# Editing a helical minibinder against a MarR family regulator

The starting design is a 71-residue minibinder that lays two helices against a mostly helical surface of a putative MarR family transcriptional regulator from Pseudomonadota.

Target sequence: MPTHEESLGFLLADVSRLMRRGFEQNISGSTLTLGQARALAHVARNEGCRQVELAEQLEVKPITLARLLDQLEQAGLVERRADPDDRRAYRLYLRHEAEQALGDIRTAGTALLSQAMQGIDETEAAALASALRKMRVNLSSR

Starting binder: SRRERRRKLRRKQIEFLERMAELMLFFPRRRRRKKEGGDEEEEEEDEEELEELIDDFLEAMFDLMWFMENQ

Computed backbone of the complex, before any changes:
């Protein structure tokens, strides 16, 4: 009989929720919305990608991404450049000013990780990663 | 449907936590490499790996947060 406190499914959900809340608290001073921060981080990893490709990767409607990118451009964090191979398309790049915002995001995330993993040694972390990897495979194939 | 959304949520939760655990495992692995005679080139590769692991973790976290907010 699983109890509320011992259920693996409950623990998975609860830890995820607490990690999310902790990250939100760690970046509460940021002027970026969640959507803006997510889009900015994706541009940082995929500089030079087309806007339509980014919308597909982020799983958002093109108009939603266009609005987010307009906001990021107005904030001075990204720029659109004409695609040299298709002048009707744009490719996305970071502006220098994004370095601080991305740094703050990374710092908030690593601080959260450090807090969450206190008392967990290498053996426990390896077992956790292995189990989660197997769960991901099982859920993806079904 | 509700079942489909629950499955997607669970996958994002698992991916988020897996990335967390992978990043956690990086530091003991780097320590062992240093003990086995790592050099400056190996240290630079470790720093690049750390940045990639951090970005993987953040991406998974953002995906989970976005999914939960836009349900």
């Amino acid at each position: 009989m699983p109890t509320h406190e011992e259920s693996l499914g409950f623990l998975l959900a609860d830890v995820s929720r607490l990690m999310r809340r902790g990250f939100e608290q760690n970046i509460s001073g940021s002027t970026l919305t969640l959507g803006q921060a997510r889009a900015l981080a994706h541009v940082a990893r995929n500089e030079g990608c087309r806007q339509v490709e980014l919308a597909e990767q982020l799983e958002v409607k093109p108009i939603t991404l266009a609005r987010l990118l307009d906001q990021l451009e107005q904030a001075g964090l990204v720029e659109r450049r004409a695609d040299p191979d298709d002048r009707r398309a744009y490719r996305l790049y970071l502006r220098h000013e994004a370095e601080q915002a991305l740094g703050d995001i990374r710092t908030a995330g690593t601080a959260l990780l450090s807090q969450a993993m206190q008392g967990i040694d290498e053996t426990e972390a390896a077992a956790l990663a292995s189990a989660l990897r197997k769960m991901r495979v099982n859920l993806s194939s079904r | 449907s509700r079942r489909e959304r629950r499955r997607k949520l669970r996958r994002k939760q698992i991916e988020f936590l897996e990335r967390m655990a992978e990043l956690m495992l990086f530091f003991p692995r780097r320590r062992r490499r240093k003990k086995e005679g790592g050099d400056e080139e190996e240290e630079e590769e470790d720093e690049e790996e750390l940045e990639e692991l951090i970005d993987d973790f953040l991406e998974a976290m953002f995906d989970l947060m976005w999914f939960m907010e836009n349900q």

The binder's first helix sets Ile14, Leu17 and Met20 against hydrophobic target residues, including Leu12, Met19, Met117 and Leu132. Its second helix places Phe62 and Met65 beside the target's Phe23 and Leu34, while acidic side chains pair with target arginines.

All structures and binding effects here come from computation, not experiment. Each trial edits the best design so far, which I call the baseline.

## Trial 1: p.Ala21Leu/p.Phe62Asp/p.Leu64Lys

The predicted affinity with p.Ala21Leu/p.Phe62Asp/p.Leu64Lys trails the baseline's. Originally, Ala21 sits against target Leu128 and Ala129, Phe62 fills a patch including target Phe23, Leu34 and Ala37, and Leu64 only grazes target Ser16. The variant cannot be placed reliably. Putting a charge in that greasy patch is a plausible cost, though the three edits cannot be separated.

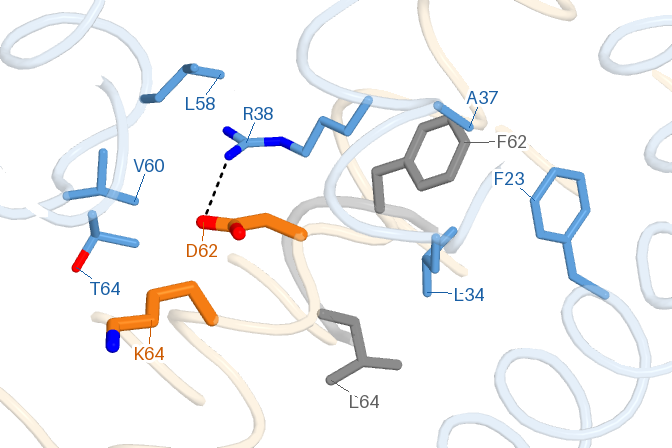
Edits p.Phe62Asp/p.Leu64Lys near target Phe23, Leu34 and Arg38, with old side chains gray, new ones orange and target residues blue. Only one of the repeated predictions is pictured each time, with dashes for its possible hydrogen bonds; the description keeps to bonds found in a majority of the models.

## Trial 2: p.Asp55Gln/p.Leu58Tyr/p.Phe62Ser

For p.Asp55Gln/p.Leu58Tyr/p.Phe62Ser, modelled binding worsens sharply. In the baseline, Asp55 forms a salt bridge with target Arg106, and Leu58 rests on target Ile105 and Arg106. No trustworthy pose emerges afterwards. Removing a charge, enlarging a packed residue and trading the Phe62 ring for a small polar group could each contribute.

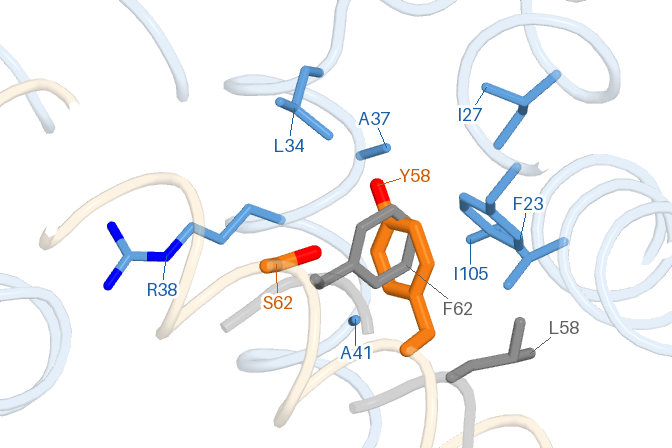
Edits p.Leu58Tyr/p.Phe62Ser with target Phe23, Leu34, Ala41 and Ile105.

## Trial 3: p.Asp55Leu

Given p.Asp55Leu alone, the binder is expected to bind worse. Besides pairing with target Arg106, Asp55 lies against target Arg45 and makes a backbone hydrogen bond to it. The variant's placement is uncertain, but I infer that a spot between two arginines suits a carboxylate better than a hydrocarbon.

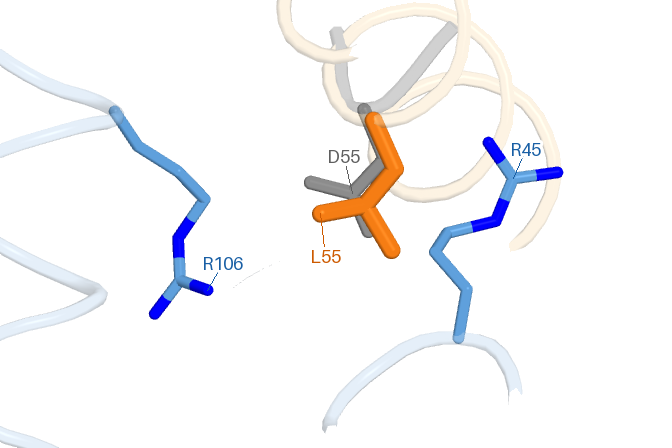
Edit p.Asp55Leu with target Arg45 and Arg106.

## Trial 4: p.Ile14Val

As I read it, p.Ile14Val is a non-event for predicted binding. Valine, one carbon smaller, loses target Leu12 but keeps Leu132, Met135 and Arg136. New contacts from binder Glu15 and Leu25 may offset the loss. The starting design remains the baseline.

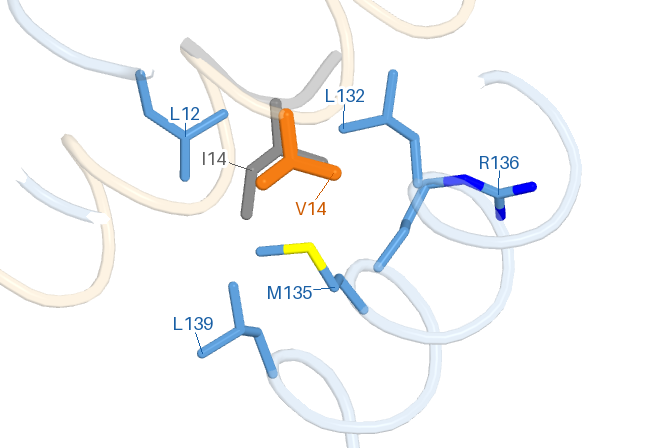
Edit p.Ile14Val among target Leu12, Leu132, Met135 and Arg136.

## Trial 5: p.Met65Phe

The computed affinity conferred by p.Met65Phe far exceeds the baseline's. Methionine touches target Arg20, Phe23, Glu24 and Leu34; phenylalanine exchanges Glu24 for Met19 and keeps the rest. A rigid aromatic ring probably fills this largely hydrophobic site better than a flexible chain does.

Binder Met68 also settles against target Ser16, Arg17 and Arg20, although binder Phe57, Leu58 and Trp66 give up some packing. This edit is carried forward.

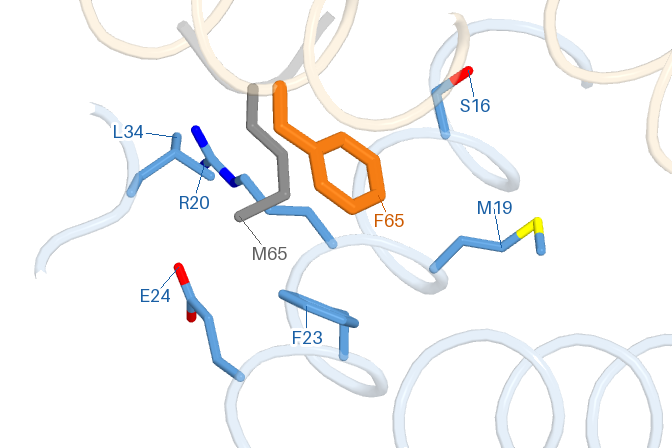
Edit p.Met65Phe with target Met19, Arg20, Phe23, Glu24 and Leu34.

## Trial 6: p.Phe65Trp

With p.Phe65Trp, predicted binding worsens. Tryptophan reaches the same target residues as phenylalanine, but binder Met68 loses target Ser16 and Arg17, amid other gains and losses. The larger ring may be too bulky to fit without shifting its neighbours. Phe65 stays.

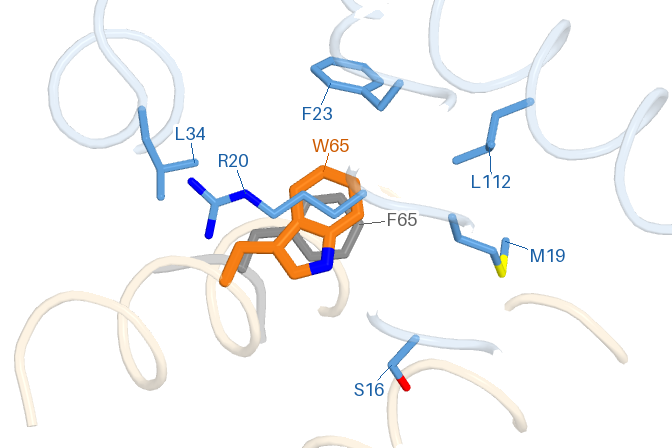
Edit p.Phe65Trp beside target Met19, Arg20, Phe23 and Leu34.

## Trial 7: p.Arg29Lys

If the binder receives p.Arg29Lys, it is expected to bind much as before. Neither side chain makes lasting contact with the target, and both are positive, so the interface has little to respond to. The edit is not kept.

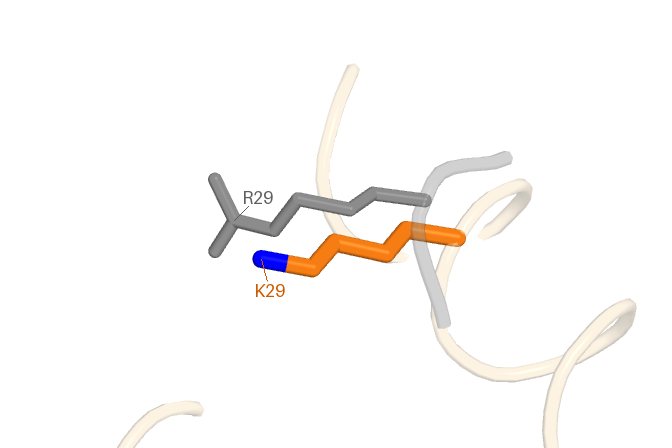
Edit p.Arg29Lys, with no target residue near enough to draw.

## Trial 8: p.Ile54Phe

To my eye, p.Ile54Phe is neutral for modelled binding. Isoleucine lies against target Arg106 and Thr110, and phenylalanine additionally reaches Gly109. Touching more of the target brings no clear benefit here, so the baseline keeps Ile54.

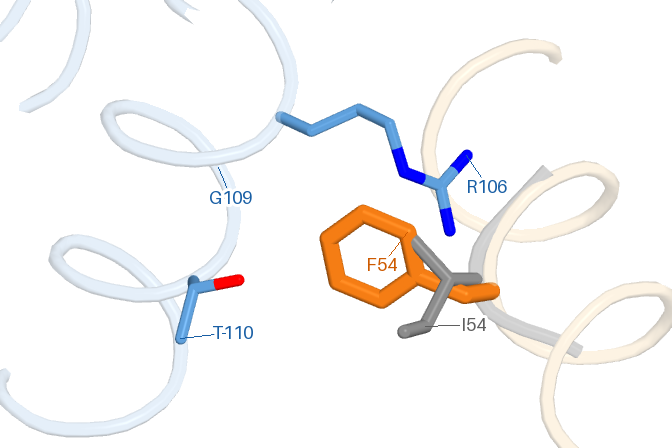
Edit p.Ile54Phe with target Arg106, Gly109 and Thr110.

## Trial 9: p.Asp55Glu

The predicted affinity with p.Asp55Glu roughly equals the baseline's. The longer acid keeps the packing and backbone hydrogen bond with target Arg45, and its salt bridge moves from target Arg106 to Arg45. Alongside trial 3, this suggests that having an acid matters more than which arginine it pairs with. The baseline is unchanged.

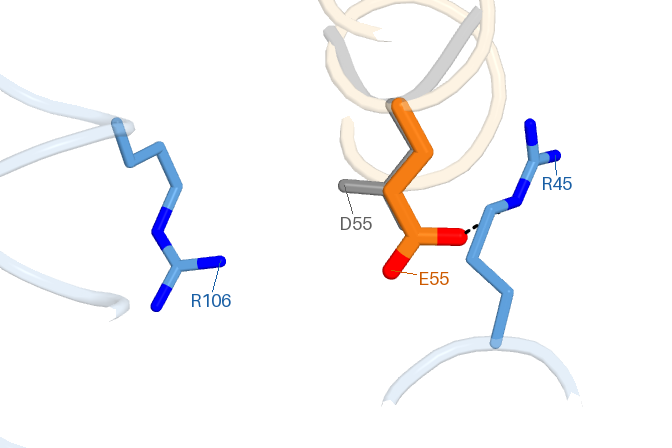
Edit p.Asp55Glu beside target Arg45 and Arg106.

## Trial 10: p.Asp55Glu/p.Phe57Tyr/p.Phe62Leu

For p.Asp55Glu/p.Phe57Tyr/p.Phe62Leu, computed binding improves. Glu55 again pairs with target Arg45. Tyr57 preserves the ring's packing against target Gly109 and Leu113 and adds hydrogen bonds to their backbone. Leu62 holds target Phe23, Ala37 and Arg38 but no longer reaches Leu34, Ala41 or Ile105.

Elsewhere, binder Leu58 and Met61 gain target Gly109, Phe65 gains target Leu112, and Ile54 loses target Thr110. The tyrosine hydroxyl is an attractive explanation, and the smaller leucine might let the helix settle differently, but neither edit is tested alone. All three enter the baseline.

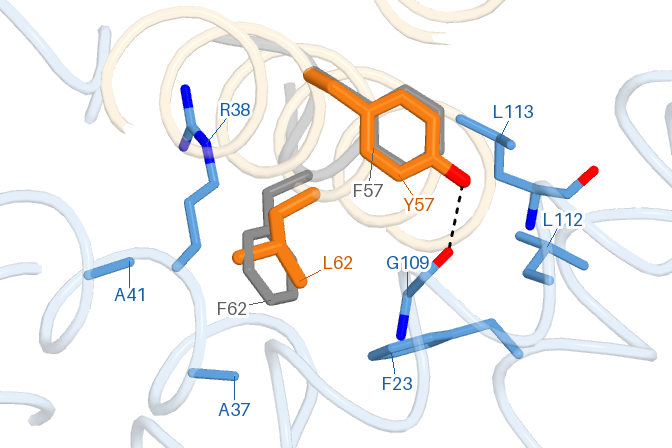
Edits p.Phe57Tyr/p.Phe62Leu with target Phe23, Ala37, Arg38, Gly109 and Leu113.

## Trial 11: p.Ile54Phe

Given p.Ile54Phe, this baseline is predicted to bind worse. Both side chains touch only target Arg106. Binder Glu55 switches its salt bridge from target Arg45 to Arg106, and binder Leu58 loses target Gly109. The same edit is neutral in trial 8, so the ring's cost seems to depend on its neighbours.

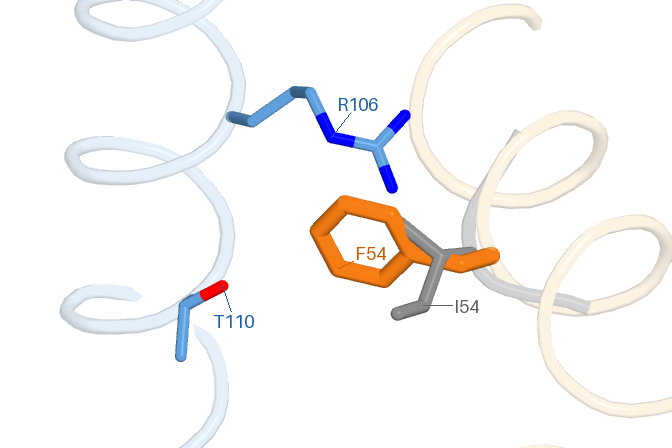
Edit p.Ile54Phe beside target Arg106 and Thr110.

## Trial 12: p.Gln13Arg

The way I see it, p.Gln13Arg is a large loss for predicted binding. Gln13 rests against target Leu12, and the arginine variant has no dependable pose. A longer, charged side chain may crowd this spot or be repelled by nearby target Arg136, but that is conjecture.

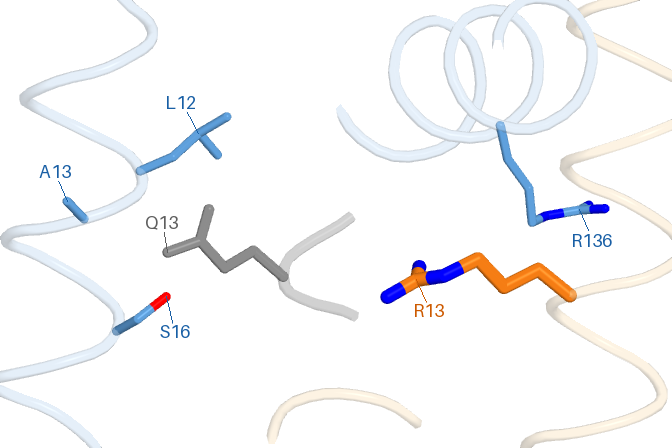
Edit p.Gln13Arg laid onto the earlier design's pose, with target Leu12, Ala13, Ser16 and Arg136.

## Trial 13: p.Asp56Asn

The modelled affinity with p.Asp56Asn about matches the baseline's. A salt bridge to target Arg45 becomes a hydrogen bond, while binder Glu52 picks up a bridge to that arginine. Neighbouring acids probably cover for the missing charge. Asp56 stays.

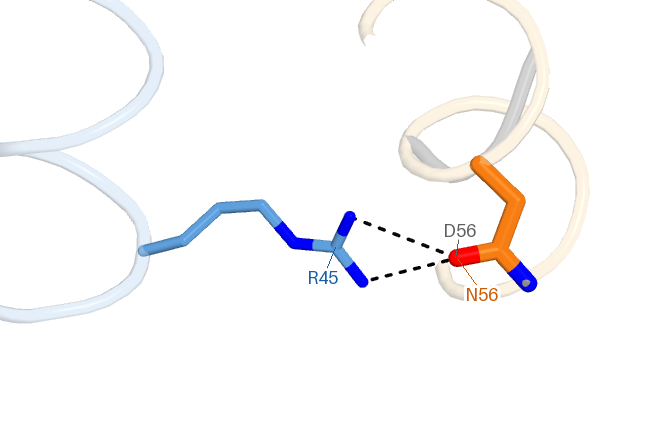
Edit p.Asp56Asn with target Arg45.

## Trial 14: p.Met20Leu/p.Phe27Leu/p.Ile54Phe

With p.Met20Leu/p.Phe27Leu/p.Ile54Phe, predicted binding declines. Leu20 keeps methionine's contacts with target Met19, Leu113 and Met117. Position 27 goes from no stable contact to brushing target Leu113, and Phe54 adds target Thr110. Meanwhile, binder Tyr57 stops packing against Leu113, and binder Glu55 turns from target Arg45 to Arg106. That echo of trial 11 makes Phe54 a suspect, without isolating it.

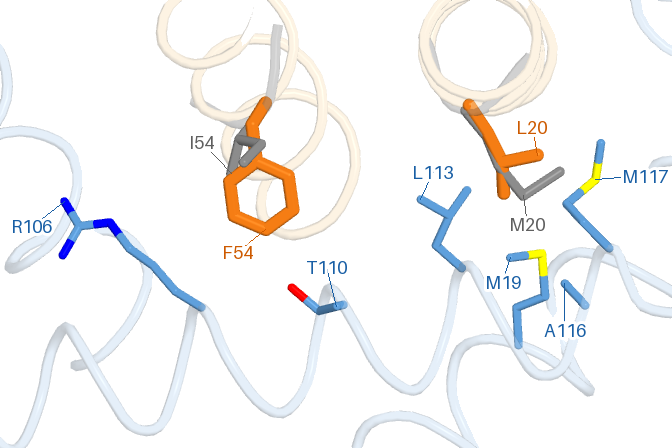
Edits p.Met20Leu/p.Ile54Phe with target Met19, Arg106, Thr110, Leu113 and Met117.

## Trial 15: p.Met20Leu/p.Pro28Asn/p.Glu43Ala

A binder carrying p.Met20Leu/p.Pro28Asn/p.Glu43Ala is expected to bind about as well as the baseline. Leu20 again keeps the same hydrophobic partners, Asn28 only skims target Glu122 where proline leans on it, and position 43 stays out of the interface. Leucine looks tolerable at position 20, but none of these edits is adopted.

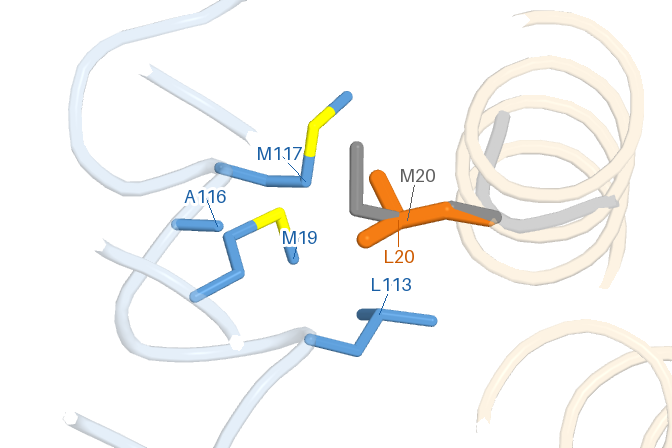
Edit p.Met20Leu among target Met19, Leu113, Ala116 and Met117.

## Trial 16: p.Phe65His

I read p.Phe65His as a major loss for computed binding. Histidine retains target Arg20, Phe23 and Leu34 and adds a hydrogen bond to the Arg20 backbone, but loses target Met19 and Leu112. That bond apparently cannot repay the lost hydrophobic packing and the cost of burying a polar ring.

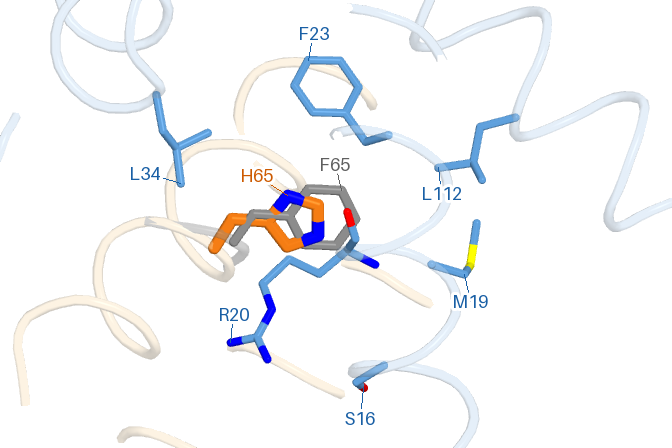
Edit p.Phe65His with target Met19, Arg20, Phe23, Leu34 and Leu112.

## Trial 17: p.Pro28Asn

The predicted affinity with p.Pro28Asn is about level with the baseline's. Asparagine lies against target Glu122 just as proline does. Replacing a proline can relieve strain in a helix, but no advantage shows here, and the edit is left out.

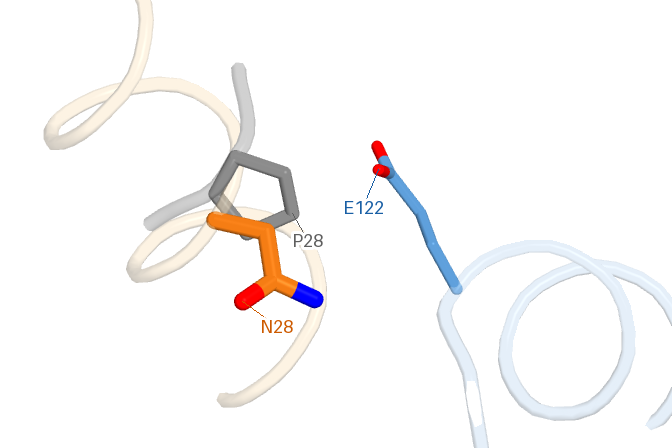
Edit p.Pro28Asn beside target Glu122.

## The best design and what the target wants

The best design comes from trial 10 and carries p.Asp55Glu/p.Phe57Tyr/p.Phe62Leu/p.Met65Phe. It is predicted to bind far better than the start, and its interface is modelled with confidence.

Final binder: SRRERRRKLRRKQIEFLERMAELMLFFPRRRRRKKEGGDEEEEEEDEEELEELIEDYLEAMLDLFWFMENQ

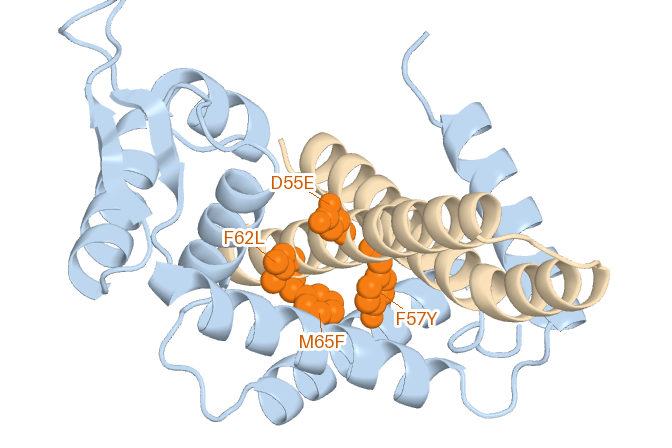
The final complex, with the target pale blue, the binder pale orange and side chains that differ from the start as orange spheres.

The predictions most clearly favor phenylalanine at binder position 65, against target Met19, Phe23, Leu34 and Leu112. Tryptophan does worse, and methionine and histidine much worse. They also favor Glu55, Tyr57 and Leu62 as a set: an acid by target Arg45, a ring that hydrogen-bonds to the target backbone, and a hydrophobic side chain by target Phe23.

On the binder's first helix, positions 14 and 20 supply hydrophobic packing and appear to tolerate conservative swaps, while Glu18 and Glu22, never edited, pair with target arginines.

The predictions argue against arginine at binder position 13, leucine at 55 and, in the final setting, phenylalanine at 54. Polar residues at 62 also look risky, although they appear only alongside other edits.